# Fitting a nanobody to the helical face of TusC

The surface this nanobody covers is a mostly helical patch of TusC, a sulfurtransferase complex subunit from Gammaproteobacteria. It combines acidic side chains with aliphatic and aromatic ones.

Target sequence: MKSVLYLIRRPPNTLADETTDLMLVSGVFEQPTSVLFLDDGVYQLVGLENRQSSIKALPTYGISELHVAVESLDKRGLAPDAIDVDVHLTSPEGVRKLIATHDIVLND

Starting nanobody: EVQLVESGGGLVQAGESLRLSCAASGSISSALYVGWYRQPPGKQREGVAAILSRGKAYYAESVKGRFAISKANAKNTVYLQMNSLRPEDTAVYYCKVLGLYSQYWGQGTQVTVSS

The two are predicted to dock like this:
């Protein structure tokens, strides 16, 4: 079964909710799935209780490999403690390794 | 606590249709998803179809175009319409409801498709 990496680059928006649903479905069908939040996608990790986002449900669906690009947080002045969900803080080298080790890489 | 009871299984010939029902003992309107899984003889359980909280339906590739999932929140019931059945669809079919802190499974209903 092929592994999938979701690259989440866009801030909260209507399409982001649809992409999150696809990630949850990937877990429902037991596909090995990782998620990396980078660029403006890091904004999807803050203020989750004020948006009806299903990102907090990802681990419940079996998608526990959640990552955030540290460089993207730094460039935007976002502290890791502002993040409402458990994620791996991932270096630029870690980002390259994630992309290289997954069979399928999907962008939002 | 929510109990799930599947019904509608049985023996059918290839090409025929069946409709499975899953009656829940409590509200399913707040579930993260409701869905159907199946376990073919001697194989691991696999996901078949799901409806997420926003109401969109999703399907395994092997059943797209043939199966349709739906739910009736007022009846606390989930349905699976299975058309153009094939012998490969033979399995025990399970209903699942996933909440934020809990998950519930039915006991299963047997579907057997003969050639």
């Amino acid at each position: 079964m092929k592994s999938v990496l979701y690259l989440i680059r866009r801030p909260p928006n209507t399409l982001a909710d649809e992409t999150t649903d696809l990630m949850l479905v990937s877990g429902v069908f037991e596909q090995p799935t990782s998620v990396l939040f980078l660029d403006d996608g890091v904004y999807q990790l803050v203020g989750l209780e004020n948006r009806q986002s299903s990102i907090k449900a990802l681990p419940t669906y079996g998608i526990s490999e959640l990552h955030v690009a540290v460089e993207s947080l730094d460039k935007r002045g976002l502290a890791p403690d502002a993040i409402d969900v458990d994620v791996h803080l991932t270096s630029p080298e870690g980002v390259r390794k994630l992309i290289a080790t997954h069979d399928i890489v999907l962008n939002d | 606590e929510v109990q799930l009871v599947e019904s509608g299984g049985g023996l059918v010939q290839a090409g025929e249709s069946l409709r499975l029902s899953c009656a829940a003992s409590g509200s399913i309107s707040s579930a993260l998803y409701v869905g159907w899984y199946r376990q073919p003889p001697g194989k691991q359980r696999e996901g078949v179809a799901a409806i997420l909280s926003r109401g969109k339906a999703y399907y395994a590739e092997s059943v797209k175009g043939r199966f349709a999932i739906s739910k009736a929140n007022a009846k606390n019931t989930v349905y699976l319409q299975m058309n153009s059945l094939r012998p490969e669809d033979t399995a025990v079919y399970y209903c699942k409801v996933l909440g934020l802190y809990s998950q519930y499974w039915g006991q299963g209903t047997q579907v057997t498709v003969s050639s």

Residues are numbered sequentially along each chain, without an antibody numbering scheme. Every structure and outcome here comes from computation, and none from experiment. Substitutions are all in the binder, and each variant is built on and compared with the running best.

## 1. What does Gln103Pro do in CDR3?

Prediction: The modelled interface improves, and Pro103 is kept. Neither residue touches the target steadily here, but the binder's framework Tyr37 gains packing against target Val28 and Glu30. Proline restricts the backbone, so it may act indirectly by shaping CDR3.

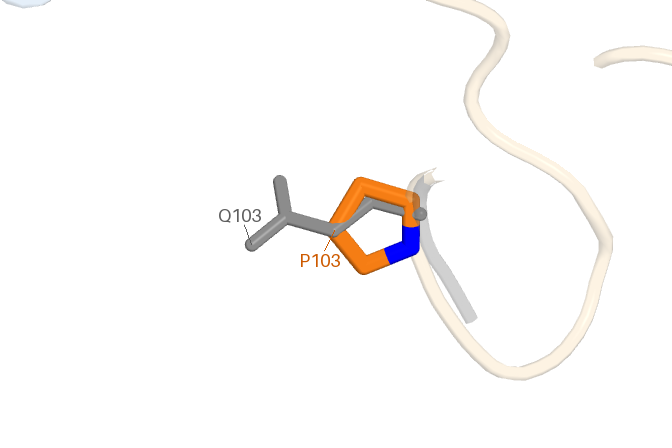
Gln103Pro is shown with the old side chain gray and the new orange; target residues, blue in close-ups, are too distant to be drawn here. Here and below, any dashes link polar atoms that lie close in one sampled model; only those that persist from model to model count as bonds in the text.

## 2. How do Ala50Ile and Ser53Ile fare together in CDR2?

Prediction: The pair is expected to diminish binding and is dropped. In the running best, Ala50 rests against target Phe29, and Ser53 grazes target Tyr61. With both isoleucines, the binder has no reliable placement. Added bulk may be responsible, but neither substitution can be singled out.

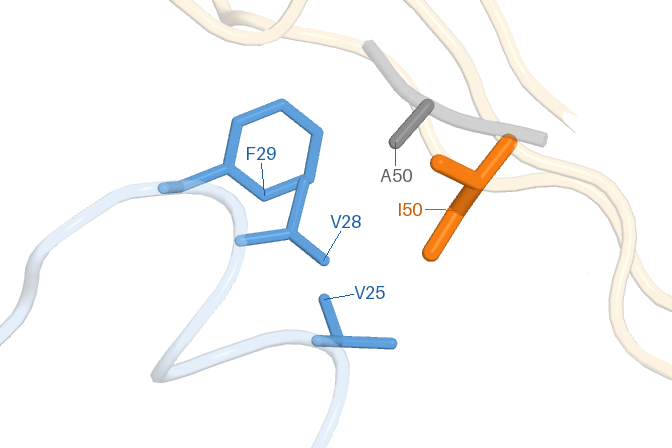
Ala50Ile is shown with target Val25, Val28 and Phe29.

## 3. What about Ala50Leu alone?

Prediction: The modelled interface deteriorates sharply, so Ala50 stays. Again the binder's position becomes uncertain. Leucine is chemically suited to target Phe29, but the space that holds alanine's methyl group is probably too tight for it.

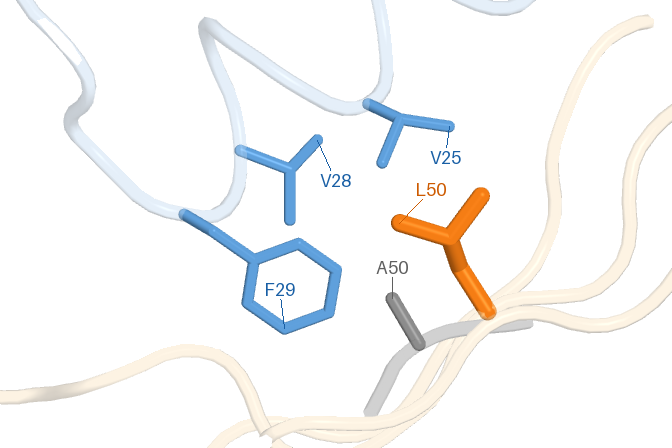
Ala50Leu is shown with target Val25, Val28 and Phe29.

## 4. What follows from Tyr58Ser in CDR2?

Prediction: Binding is predicted to diminish greatly, and Tyr58 remains. The tyrosine packs against target Val25 and hydrogen-bonds to target Asp21, whereas the serine variant has no dependable docking arrangement. Serine retains a hydroxyl but presumably lacks the reach and nonpolar surface for those jobs.

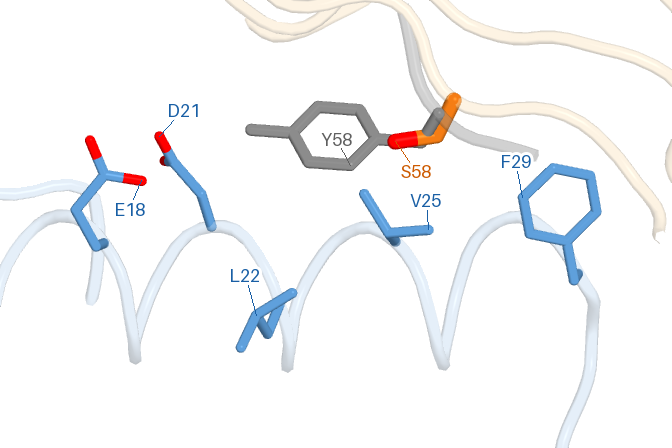
Tyr58Ser is shown with target Glu18, Asp21, Leu22, Val25 and Phe29.

## 5. How does Ala50Gly combine with Leu98Arg?

Prediction: The modelled interface deteriorates, and both are discarded. Glycine gives up most of alanine's contact with target Phe29, while CDR3 position 98 only brushes target Thr60 with either side chain. Binder Leu52 gains contact with target Asp21. The lost methyl group or the new charge could account for the decline.

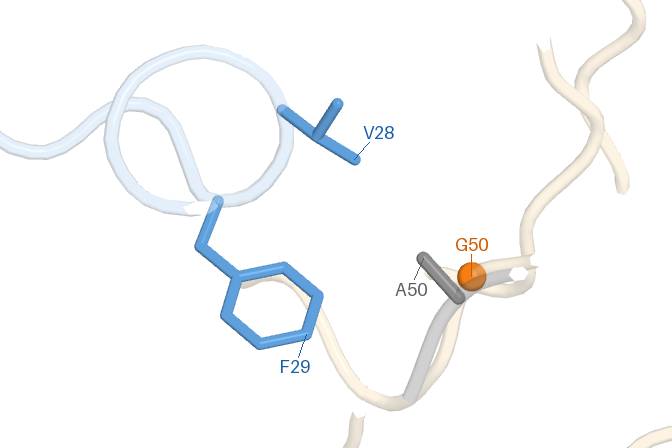
Ala50Gly is shown with target Val28 and Phe29.

## 6. What happens with Lys56Asp in CDR2?

Prediction: A large drop in computed binding leaves Lys56 in place. The lysine has no steady target contact, yet aspartate leaves the complex poorly defined. The contacts do not explain this, although repulsion from nearby target Glu18 and Asp21 is plausible.

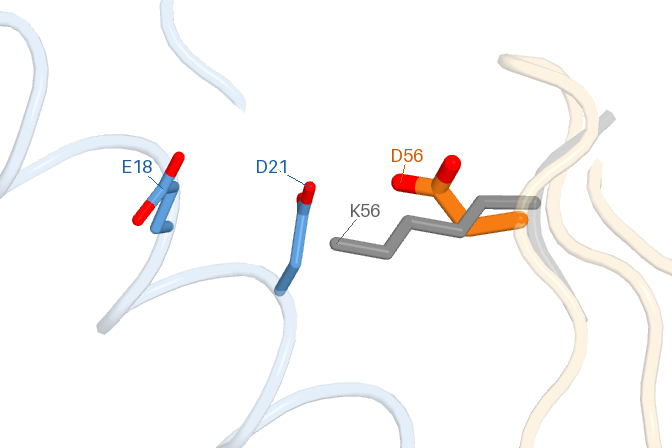
Lys56Asp is shown with target Glu18 and Asp21.

## 7. Where do Tyr33Leu and Leu52Pro lead?

Prediction: The modelled interface improves greatly, and both enter the running best. The binder shifts on the target. In CDR1, Tyr33 lay against target Val28 and Tyr61, whereas Leu33 meets the aliphatic cluster of Leu24, Val25 and Val28. In CDR2, position 52 trades target Leu24 for Asp21 while keeping Val25.

Binder Leu32 now reaches target Leu24 and Ser54, and Ala50 reaches Val28. Hydrogen bonds from binder Leu32 to target Tyr61 and from Tyr37 to the Val28 backbone disappear. This variant alone cannot divide the credit.

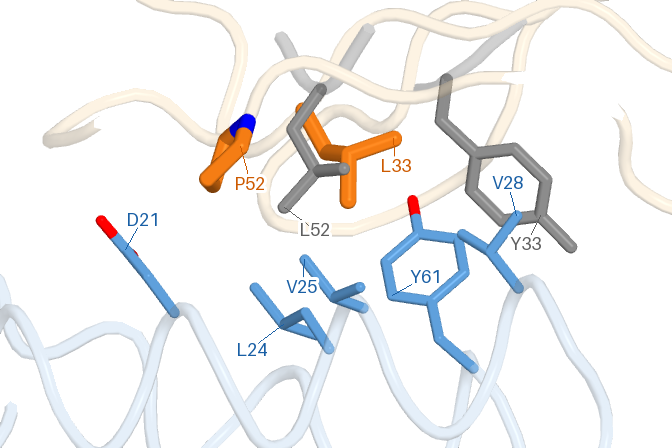
Tyr33Leu and Leu52Pro are shown with target Asp21, Leu24, Val25, Val28 and Tyr61.

## 8. What does Pro52Leu do with Leu33 present?

Prediction: This reversal is expected to diminish binding substantially, so Pro52 stays. Leucine touches the same target residues, Asp21 and Val25. However, the binder loses backbone hydrogen bonds from Arg54 to target Asp21 and from Gly99 to target Tyr61, along with Leu32's packing on target Leu24. Proline's compact, rigid ring may therefore position the surrounding interface.

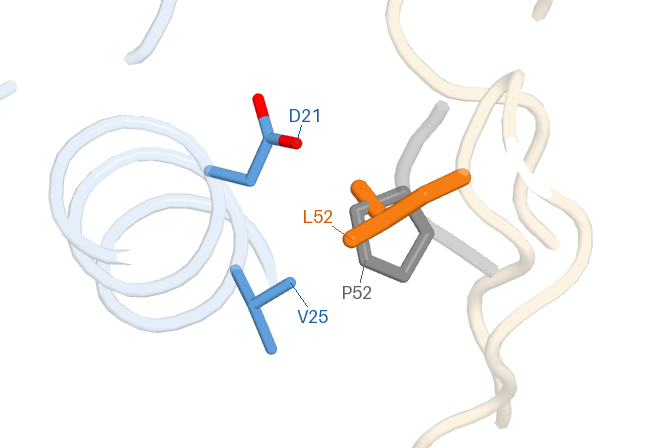
Pro52Leu is shown with target Asp21 and Val25.

## 9. How does CDR3 respond to Leu98Ala?

Prediction: The substitution is predicted to boost binding and is carried forward. Both side chains pack against target Tyr61, so the contacts offer no clear explanation. A methyl group may simply fit more comfortably beside the aromatic ring.

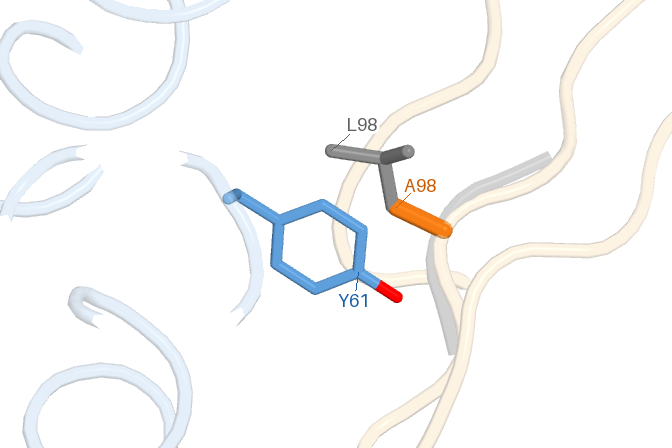
Leu98Ala is shown with target Tyr61.

## 10. What does Pro52Leu do with Ala98 present?

Prediction: The modelled interface again deteriorates markedly, and proline is retained. Leucine adds target Leu24 to its contacts, and binder Arg54 gains a salt bridge to target Asp21. But binder Leu33 loses target Leu24 and Val25, and Ala50 loses Val28. The larger side chain appears to gain contact at its neighbors' expense.

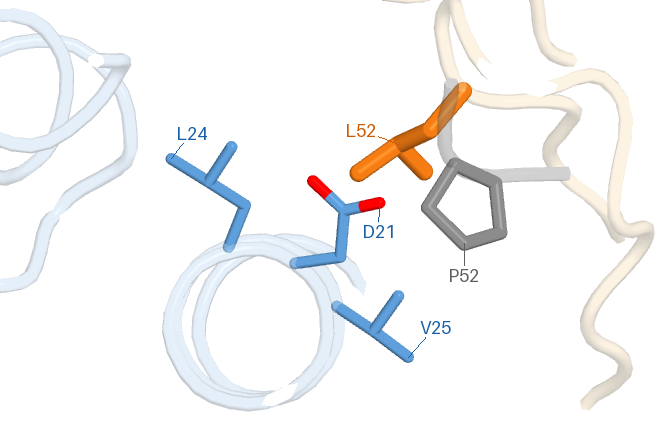
Pro52Leu is shown with target Asp21, Leu24 and Val25.

## 11. What comes of Ser53Asn in CDR2?

Prediction: Computed binding is essentially unchanged, and Ser53 stays. Both small polar residues only skim target Asp21, which suggests a peripheral position. Binder Arg54 gains a salt bridge to Asp21, without a clear overall benefit.

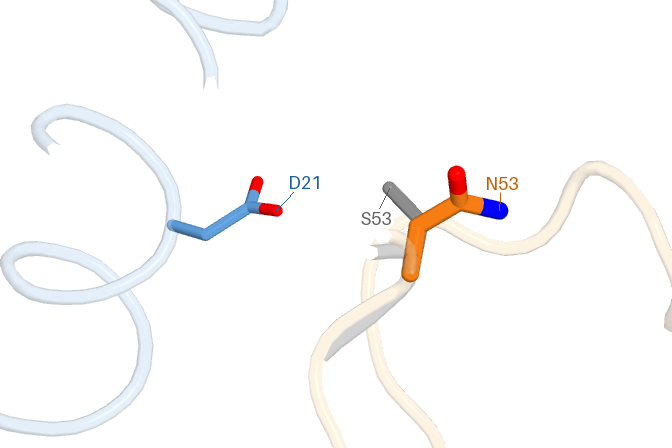
Ser53Asn is shown with target Asp21.

## 12. What is the effect of Pro103Ala?

Prediction: The modelled interface deteriorates steeply, so Pro103 remains. In the current running best, proline packs against target Tyr61, while alanine makes no lasting contact. Binder Gly99 also loses its backbone hydrogen bond to Tyr61, although Ala98 gains one. Proline probably supplies both a packing surface and a useful loop shape.

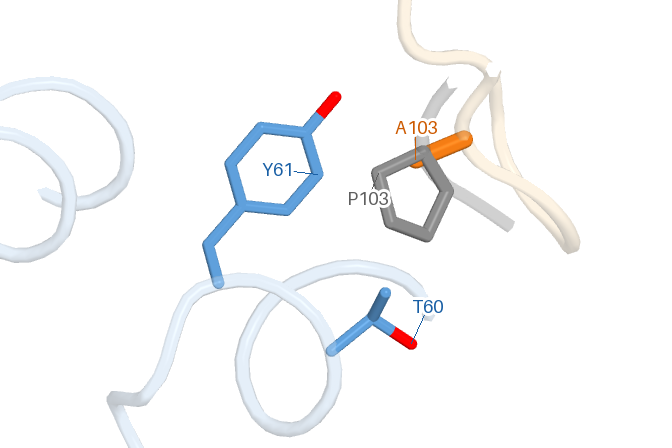
Pro103Ala is shown with target Thr60 and Tyr61.

## 13. And Leu100Ala, also in CDR3?

Prediction: Binding is predicted to diminish greatly, and Leu100 is retained. Leucine only grazes target Ser53 and Ala57, and alanine similarly grazes Lys56 and Ala57. The larger changes lie at target Tyr61, which gains contact with binder Leu33 but loses the backbone hydrogen bonds from Gly99 and Ser102 and the packing from Pro103. Leu100 seems to support the loop's arrangement despite its light contact.

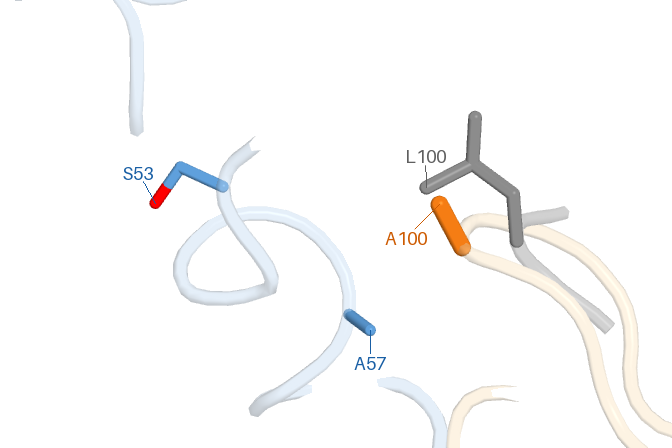
Leu100Ala is shown with target Ser53 and Ala57.

## 14. How does CDR1 take Leu32Pro?

Prediction: The modelled interface deteriorates, and Leu32 stays. Proline preserves the packing against target Leu24 and Ser54, and the binder gains contacts with target Phe29 and Tyr61. However, binder Arg54 loses its packing and salt bridge with target Asp17 and its backbone hydrogen bond to Asp21. Constraining CDR1 may disturb how CDR2 meets these acidic residues.

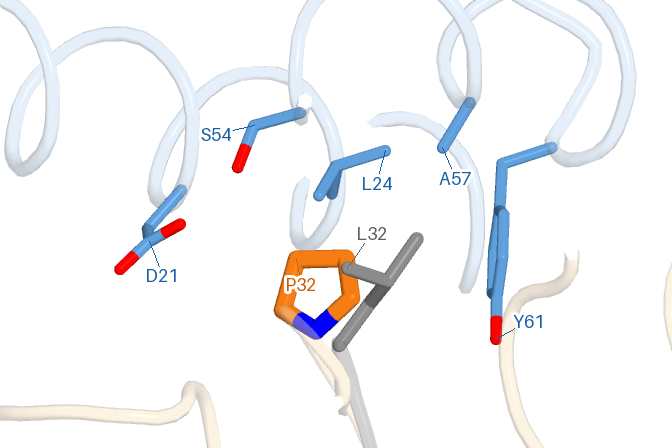
Leu32Pro is shown with target Asp21, Leu24, Ser54, Ala57 and Tyr61.

## 15. What does Leu33Tyr do in the current design?

Prediction: Restoring tyrosine is predicted to boost binding, and it joins the running best. It keeps target Leu24 and Val28 and exchanges Val25 for Tyr61, which binder Leu32 and Lys96 now also touch. The aromatic ring seems well suited to spanning the aliphatic cluster and Tyr61. With the reversals at position 52, this points to Pro52 as the source of variant 7's gain.

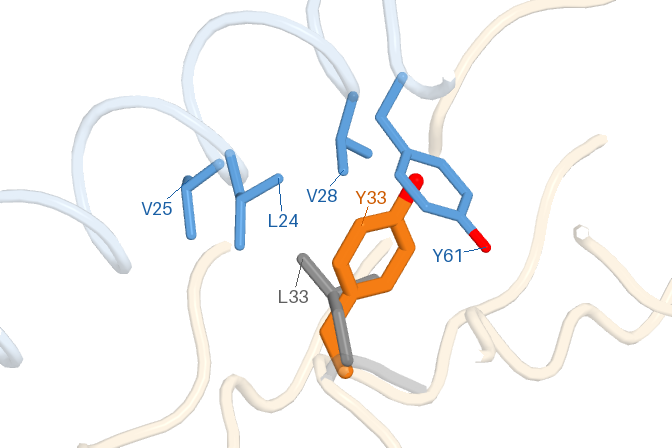
Leu33Tyr is shown with target Leu24, Val25, Val28 and Tyr61.

## 16. How do Pro52Tyr and Leu100Met fare together?

Prediction: Computed binding falls a long way, and neither is kept. Tyr52 adds packing on target Leu24 and a hydrogen bond to the Val25 backbone. Met100 packs against target Ser54, which leucine only brushed. Meanwhile, binder Tyr33 loses target Leu24, Tyr37 loses Val28, and Arg54 loses its backbone hydrogen bond to Asp21. Losing proline's shape would fit the earlier leucine results, but methionine may contribute too.

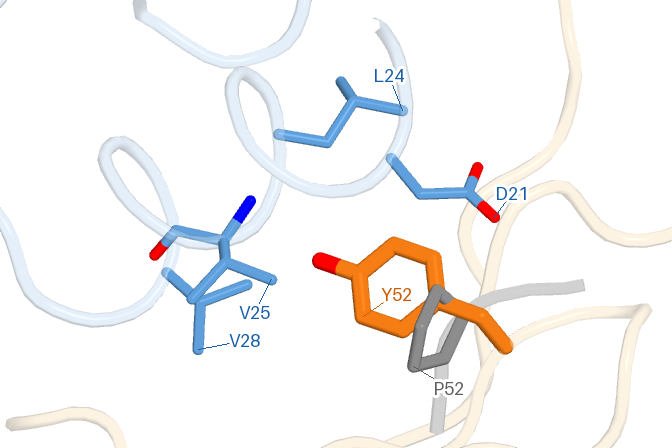
Pro52Tyr is shown with target Asp21, Leu24, Val25 and Val28.

## What this target wants from a binder

The best design overall is variant 15, carrying Leu52Pro, Leu98Ala and Gln103Pro. Its modelled interface is confidently placed and much improved over the start.

Final nanobody: EVQLVESGGGLVQAGESLRLSCAASGSISSALYVGWYRQPPGKQREGVAAIPSRGKAYYAESVKGRFAISKANAKNTVYLQMNSLRPEDTAVYYCKVAGLYSPYWGQGTQVTVSS

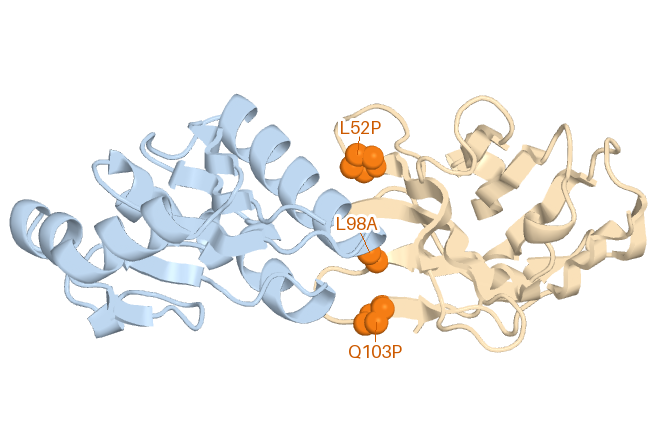
The final complex is shown with the target pale blue, the binder pale orange and side chains that differ from the start as orange spheres.

The predictions favor nonpolar and aromatic cover for the target's hydrophobic patch. Binder Leu32 and Tyr33 cover Leu24, while Tyr33, Tyr37 and a small Ala50 meet Val28. A compact Pro52 sits on Asp21 and Val25, and the large Tyr58 spans Leu22, Val25 and Phe29, with Ala60 also touching Phe29.

At the acidic edge, the favored designs keep the positive Arg54, which forms salt bridges with target Asp17 and Asp21. Target Tyr61 is enclosed by binder Leu32, Tyr33, Lys96, a small Ala98 and a rigid Pro103, with backbone hydrogen bonds from Gly99 and Ser102. Leu100 appears to support that loop.

The predictions argue against bulk at binder positions 50 and 52, negative charge at 56, proline at 32, and trimming Tyr58, Leu100 or Pro103. They favor side chains that fit while preserving their neighbors' contacts.